This site on the (d)CMP kinase from an Actinomycetes bacterium asks a binder to cover a helical patch of aliphatic side chains and prolines while accommodating the charged residues beside it. Burying nonpolar surface is generally favorable, but taking water away from a charge without supplying a partner is costly.

Target sequence: MVGRDGAVNQQLQKLKELLPTLVAKCGQCCVITIDGPAGSGKTTLAKELSTVLESCYTIHMDDLYVGWDSTLTPELTAKLRKILEGVKTKNQIQFIPFNWHENTLGSAIEISAPEYLIIEGVGSGQSAIRDFVSLSLWIEVPLDLGLERVIKRDGPAVAQFMPAFIVAQSSHFEKEATKKSADYHLSGQGTV

Starting minibinder, 64 residues: MTEEELLAIWEAALQLWKEYVAAYDERGDDEEGDDELEERYEAFEEAFKRFMEALREYLDGRAQ

Predicted complex (target, then binder):
């Protein structure tokens, strides 16, 4: 598919050229965070960036929540910090992802940290982990477009939880100043 | 507006989406139902717009 030309494609290309110049701030690992409202295209951007990185792992914030009742909590913050302290001090990524299909904790992940660690999802840009982060990205999308994407992509089983999640993410983004603190702002409209 | 009222408006929109998907799946390769599918989709879109208006007002009220 021919992608879109213009400001969005130029920003993406500039971003891909920036990646090799990043300085590691988490031991030897360059951590890249991608935050933005639900439906903004964070996962797609993480995939796009990983295609130009030879040594990369992606953590999805969805895998760190514990169901819909426990998303943007102090426990999530503690889990993120523990993961990143392990990367910094032990050069290892260690965590137990949530299995959304079975609604239970999944199998433990324990791997050597790569050169680049992408953390994508709502909550990845929070203040408590910014000292580990080499590059922080914000993807903006109109709220209605983002929510429509969630309904059509994920269906009613996920969509039923979206009003509560949107309220939580709005409160979180305001409290953490996530958008303002990000190094780069991208548009989620017309991406991919 | 209360959170409970907001969720009720959302549930109504989701029900219309479920009905649209069910009609779409039952149609299969039969194109004779295209007008019904379009009407169901439009009903969902109207309910979604109402929800978005309610959601924006709810979020603005919390920021006060």
């Amino acid at each position: 598919m021919v992608g879109r030309d213009g400001a969005v494609n130029q920003q993406l290309q500039k971003l891909k050229e920036l990646l090799p110049t990043l300085v590691a701030k988490c031991g030897q690992c360059c951590v890249i965070t991608i935050d933005g409202p639900a439906g903004s295209g964070k996962t797609t951007l993480a995939k796009e960036l990983s295609t130009v990185l030879e040594s990369c792992y992606t953590i999805h914030m969805d895998d760190l929540y514990v169901g819909w009742d426990s998303t943007l909590t102090p426990e999530l913050t503690a889990k993120l910090r523990k993961i990143l302290e392990g990367v910094k001090t032990k050069n290892q990524i260690q965590f137990i992802p949530f299995n959304w299909h079975e609604n239970t904790l999944g199998s433990a992940i324990e791997i050597s940290a790569p050169e680049y660690l992408i953390i994508e999802g709502v909550g990845s840009g929070q203040s408590a982990i910014r000292d580990f982060v080499s590059l922080s990205l914000w993807i903006e999308v109109p709220l209605d477009l983002g929510l429509e994407r969630v309904i059509k992509r994920d269906g009613p089983a996920v969509a039923q939880f979206m009003p509560a999640f949107i309220v939580a993410q709005s409160s979180h983004f305001e409290k953490e100043a996530t958008k303002k603190s990000a190094d780069y702002h991208l548009s989620g409209q017309g991406t991919v | 507006m209360t959170e409970e009222e907001l969720l009720a408006i959302w549930e109504a929109a989701l029900q219309l989406w479920k009905e649209y998907v069910a009609a779409y799946d039952e149609r299969g390769d039969d194109e004779e139902g295209d007008d019904e599918l379009e009407e169901r989709y439009e009903a969902f879109e109207e309910a979604f717009k109402r929800f978005m208006e309610a959601l924006r007002e709810y979020l603005d009220g919390r920021a006060q």

All the structures and binding changes here are computational predictions, not experimental observations. Each round makes one or more replacements in the parent sequence, meaning the best binder so far.

Round 1 changes phenylalanine 51 to tyrosine, in the binder's second helix, where the ring rests against the target's Leu147 and Pro163. The replacement is predicted to be very damaging. No reliable bound structure emerges, but the added hydroxyl may be stranded in nonpolar surroundings.

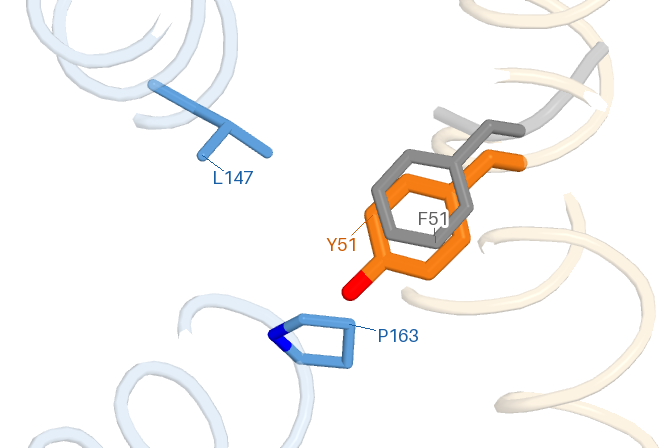
Phenylalanine 51 to tyrosine, with the old side chain gray, the new one orange, and target residues Leu147 and Pro163 blue. The close-ups each come from a single predicted structure, whose polar contacts are dashed; only those that persist from model to model count as bonds in the text.

Round 2 combines tryptophan 17 to tyrosine with phenylalanine 48 to valine. Trp17, in the first helix, touches the target's Ile151, Lys152 and Pro156, while Phe48, in the second, spans its Asp144, Leu147, Glu148 and Ile151. The modelled interaction gets much weaker, leaving the binder's placement uncertain. Both side chains shrink, so lost packing is plausible, though neither can be blamed individually.

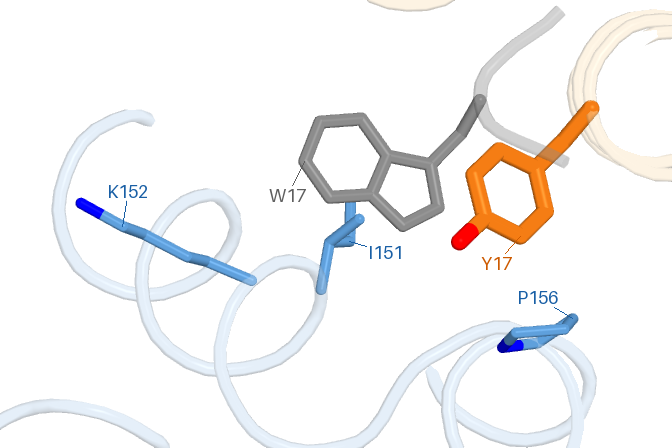
Tryptophan 17 to tyrosine, beside target residues Ile151, Lys152 and Pro156.

Round 3 takes arginine 62 to threonine, near the binder's C-terminus, where it leans on the target's Val167. This is expected to hurt. The new contacts are uncertain, but threonine may be too short to replace arginine's long aliphatic stem.

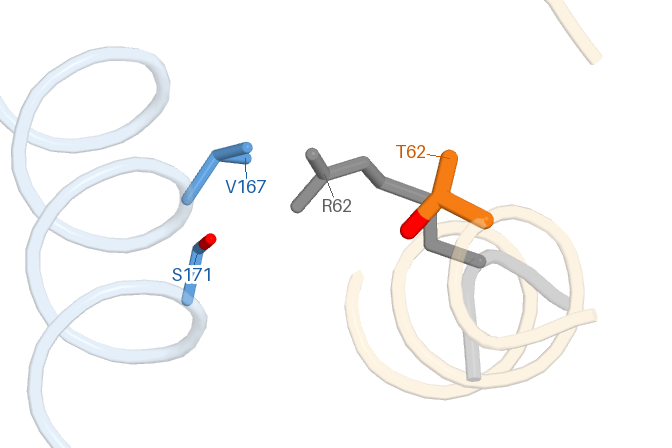
Arginine 62 to threonine, near target residues Val167 and Ser171.

Round 4 changes leucine 14 to isoleucine, in the first helix opposite the target's Ala159 and Gln160. By the model, this variant is less likely to bind, and it has no dependable pose. The two residues are isomers, which suggests that the position of the branch matters.

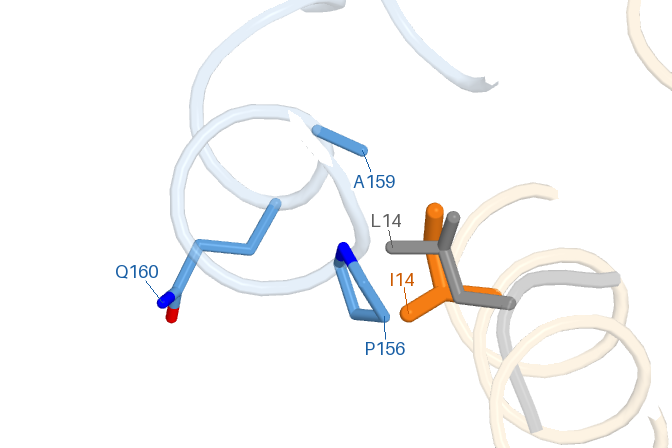
Leucine 14 to isoleucine, with target residues Pro156, Ala159 and Gln160.

Round 5 tries phenylalanine 48 to tryptophan, over the target's Asp144, Leu147, Glu148 and Ile151. Predicted binding falls sharply. The model cannot place the binder with confidence, perhaps because the larger ring does not fit between these residues.

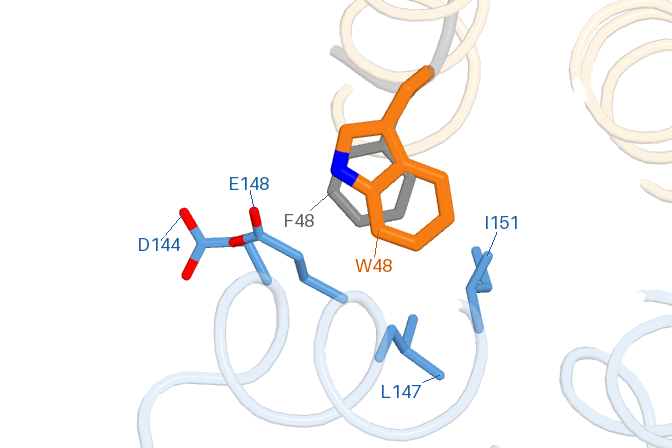
Phenylalanine 48 to tryptophan, with target residues Asp144, Leu147, Glu148 and Ile151.

Round 6 changes leucine 59 to arginine, late in the second helix and against the target's Val167. This is expected to hurt badly. There is no trustworthy complex to inspect, but a valine offers nothing to compensate a partly buried charge, which may explain the loss.

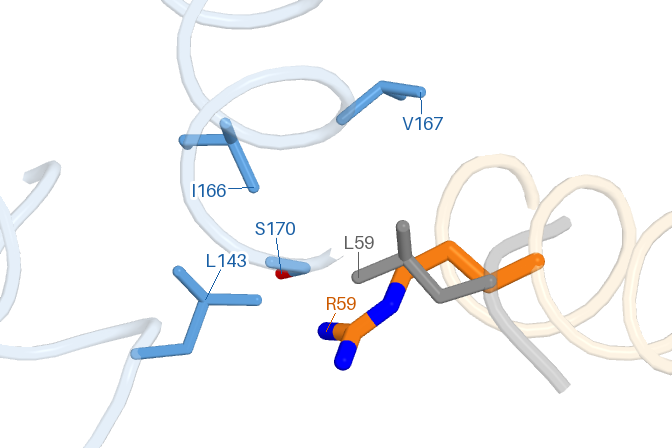
Leucine 59 to arginine, near target residues Leu143, Ile166, Val167 and Ser170.

Round 7 takes leucine 14 to serine, at the contact with the target's Ala159 and Gln160. The model makes this variant far less likely to bind and leaves its position unresolved. Small, polar serine probably gives up the nonpolar cover that isoleucine could partly supply.

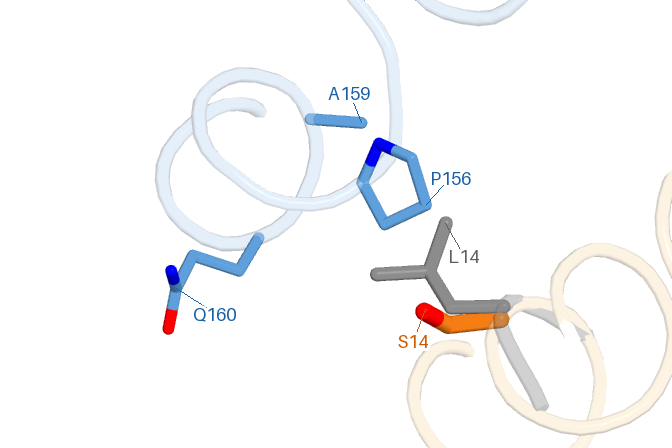
Leucine 14 to serine, laid onto the parent's pose, with target residues Pro156, Ala159 and Gln160.

Round 8 pairs phenylalanine 48 to arginine with methionine 52 to tyrosine. Phe48 covers the target's Asp144, Leu147, Glu148 and Ile151, and Met52, a helical turn along, meets its Leu143 and Asp144. Together they are predicted to be severely damaging. No clear binding mode remains, and the cause could be the new charge, the rigid ring or both.

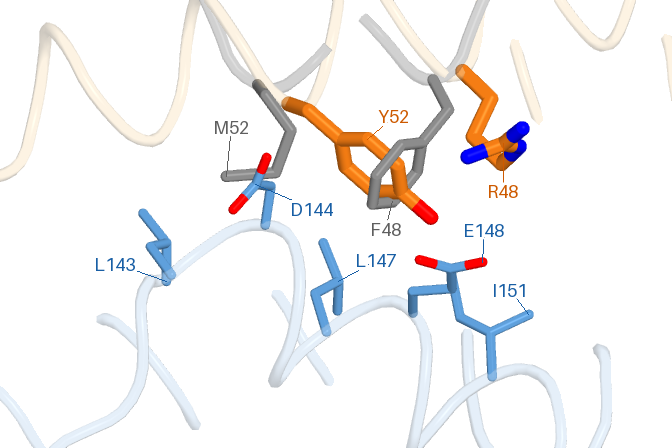
Phenylalanine 48 to arginine and methionine 52 to tyrosine, with target residues Leu143, Asp144, Leu147, Glu148 and Ile151.

Round 9 changes methionine 52 to histidine, again opposite the target's Leu143 and Asp144. The modelled interaction becomes far weaker. Its geometry is uncertain, but a polar ring may be a poor substitute for a nonpolar chain here.

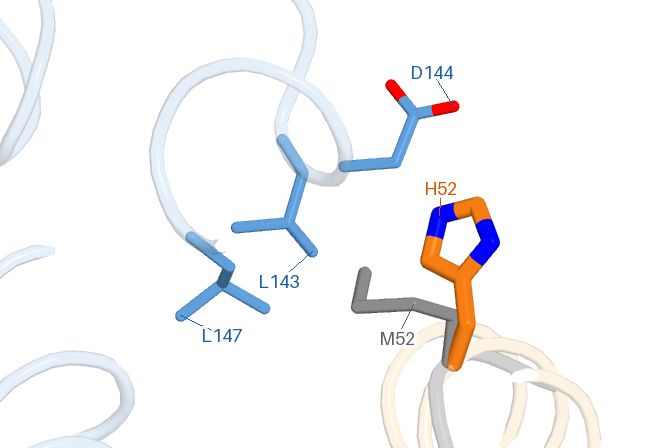
Methionine 52 to histidine, beside target residues Leu143, Asp144 and Leu147.

Round 10, still working from the starting sequence, changes methionine 52 to isoleucine at that same contact with Leu143 and Asp144. This is expected to help, and it enters the parent sequence. Ile52 keeps the contact with the target's Asp144 but loses Leu143, so the contacts do not explain the gain. Possibly a less flexible hydrophobic side chain costs less to immobilize.

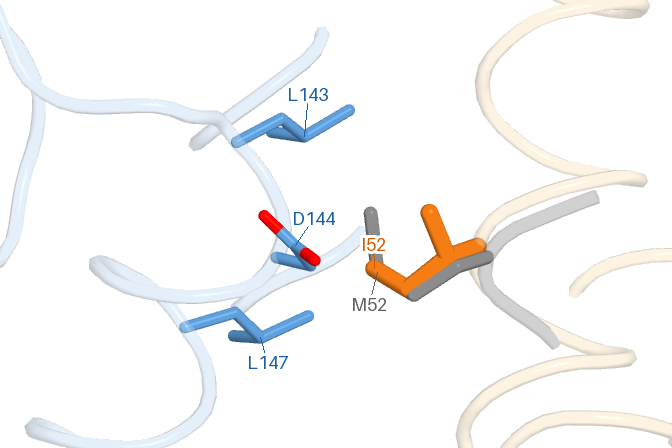
Methionine 52 to isoleucine, beside target residues Leu143, Asp144 and Leu147.

Round 11 combines tryptophan 10 to phenylalanine with glutamate 32 to asparagine. Trp10, in the first helix, lies against the target's Leu147, Ile151, Ala159 and Pro163 and hydrogen bonds to the Ala159 backbone. Glu32 sits in a binder loop with no lasting target contact. The pair is predicted to be tolerated, with binding about unchanged, and is not carried forward. Phe10 loses the hydrogen bond but keeps the packing and adds the target's Gln160, while Asn32 stays out of the interface. Aromatic coverage may therefore matter more than that bond.

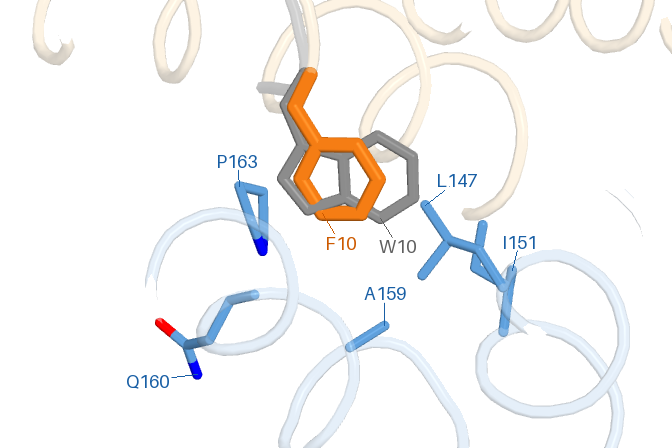
Tryptophan 10 to phenylalanine, among target residues Leu147, Ile151, Ala159, Gln160 and Pro163.

Round 12 takes lysine 18 to threonine, where the first helix meets the target's Pro156. The modelled interaction gets stronger, so Thr18 joins Ile52 in the parent sequence. Threonine only grazes the proline, so added contact is not the explanation. Removing a long, charged side chain from a nonpolar edge may be the benefit.

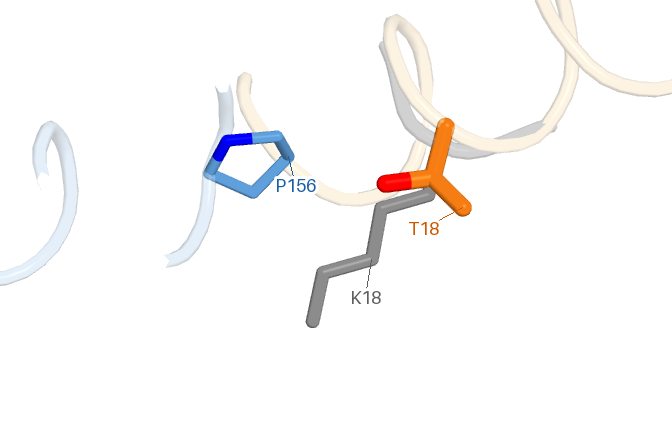
Lysine 18 to threonine, next to target residue Pro156.

Round 13 changes phenylalanine 51 to leucine, between the target's Leu147 and Pro163. By the model, binding becomes much less likely. Leu51 reaches Leu147 but not Pro163. Elsewhere, binder Trp17 loses target Pro156, while binder Trp10 and Arg56 pick up target Met162 and Leu143, respectively. This suggests that the phenyl ring helps seat the whole binder.

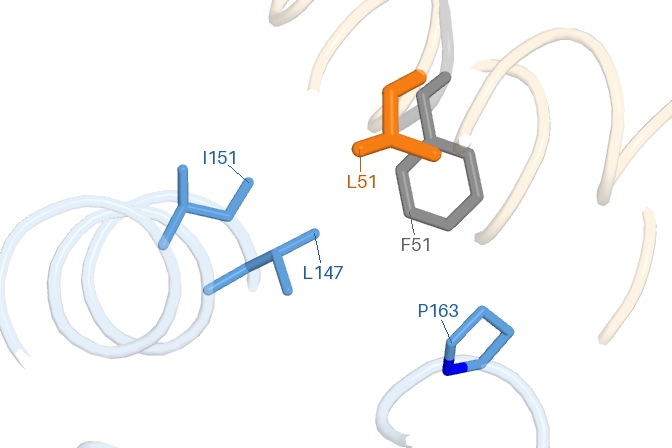
Phenylalanine 51 to leucine, with target residues Leu147, Ile151 and Pro163.

Round 14 tries phenylalanine 44 to leucine, where the second helix presses on the target's Ile151. The replacement is predicted to be highly damaging. No convincing complex forms in the model, perhaps because leucine lacks the ring's reach and flat face.

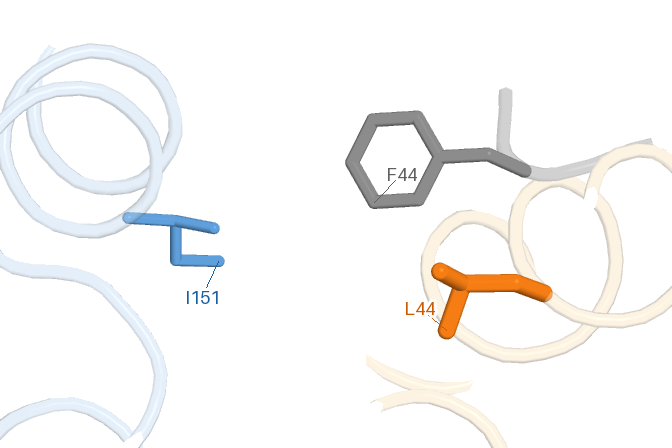
Phenylalanine 44 to leucine, opposite target residue Ile151.

Round 15 changes phenylalanine 44 to methionine at the same Ile151 contact. This too is expected to hurt greatly, with the pose again uncertain. Methionine is long and nonpolar, so those properties alone seem insufficient.

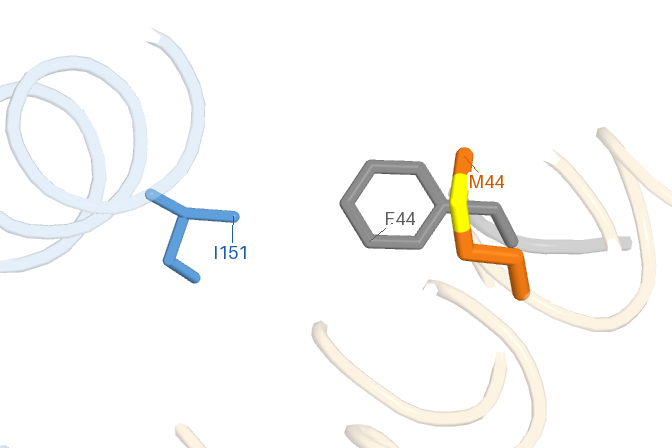
Phenylalanine 44 to methionine, opposite target residue Ile151.

Round 16 tests phenylalanine 48 to arginine alone. In the current parent sequence, the ring touches the target's Asp144, Leu147 and Glu148. The modelled interaction weakens drastically, and no reliable arrangement is found. Although the nearby acids could in principle pair with arginine, they apparently cannot repay the loss of the ring over Leu147.

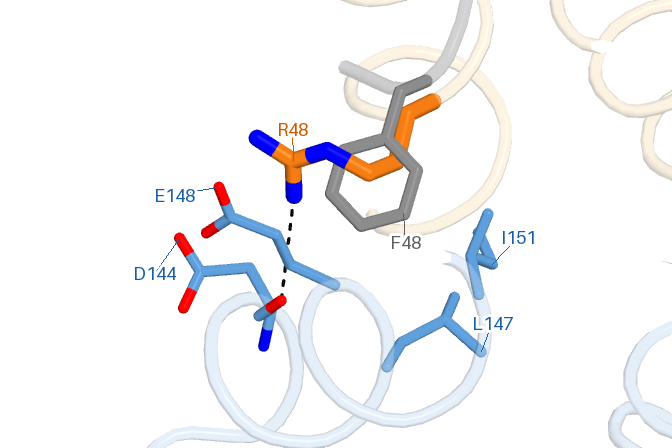
Phenylalanine 48 to arginine, with target residues Asp144, Leu147, Glu148 and Ile151.

Round 17 combines glutamate 3 to methionine with phenylalanine 44 to tryptophan. Glu3, early in the first helix, has no persistent target contact, and Phe44 rests on the target's Ile151. The pair is predicted to be advantageous, and both are kept. Met3 now reaches the target's Val167, while Trp44 stays on Ile151. The new nonpolar contact, the broader ring or both could be responsible.

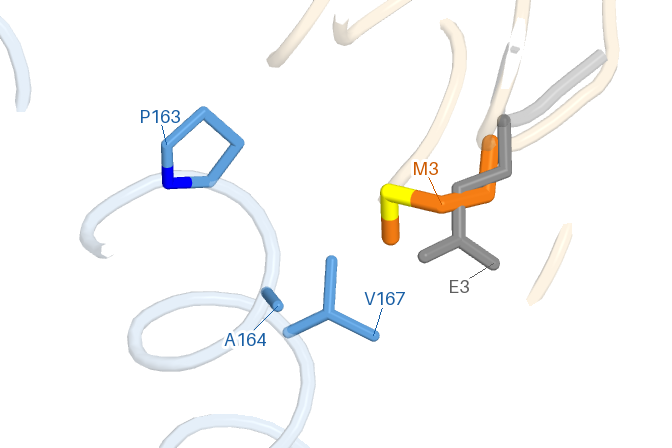
Glutamate 3 to methionine, near target residues Pro163, Ala164 and Val167.

The best design overall carries Met3, Thr18, Trp44 and Ile52. Its interface is confidently predicted, and by the model it is far more likely to bind than the starting design.

Final sequence: MTMEELLAIWEAALQLWTEYVAAYDERGDDEEGDDELEERYEAWEEAFKRFIEALREYLDGRAQ

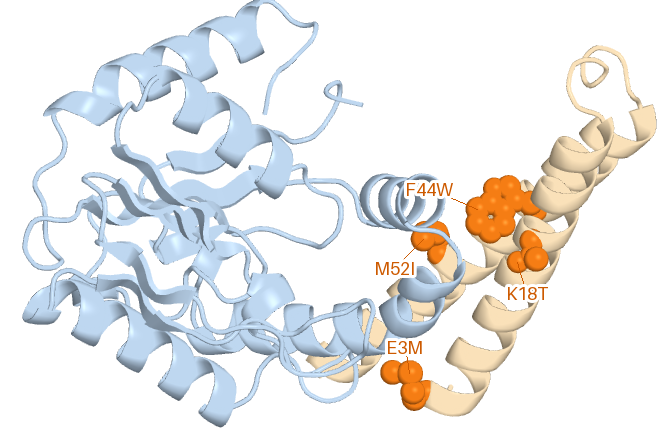
The final complex, with the target pale blue, the binder pale orange, and side chains that differ from the start as orange spheres.

For this target, the predictions favor an aromatic core over its Leu147, Ile151 and Pro163. Binder positions 48 and 51 prefer phenylalanine to every alternative tried, position 44 appears to need an aromatic ring, and position 10 seems to accept tryptophan or phenylalanine. Trp17 extends this cover to the target's Pro156, though it is never tested alone.

Around that core, the model favors leucine at binder positions 14 and 59, isoleucine at 52, threonine over lysine at 18, and arginine over threonine at 62. The final model also covers the target's Val167 with Met3 and Tyr58, and retains a salt bridge from binder Arg56 to target Asp144 and a hydrogen bond from binder Tyr41 to target Lys152, although their individual value is untested. The predictions argue against shrinking the rings at 44, 48 and 51, enlarging the one at 48, and putting polar or charged groups at 14, 48, 51, 52 or 59, even when an opposite charge lies nearby on the target.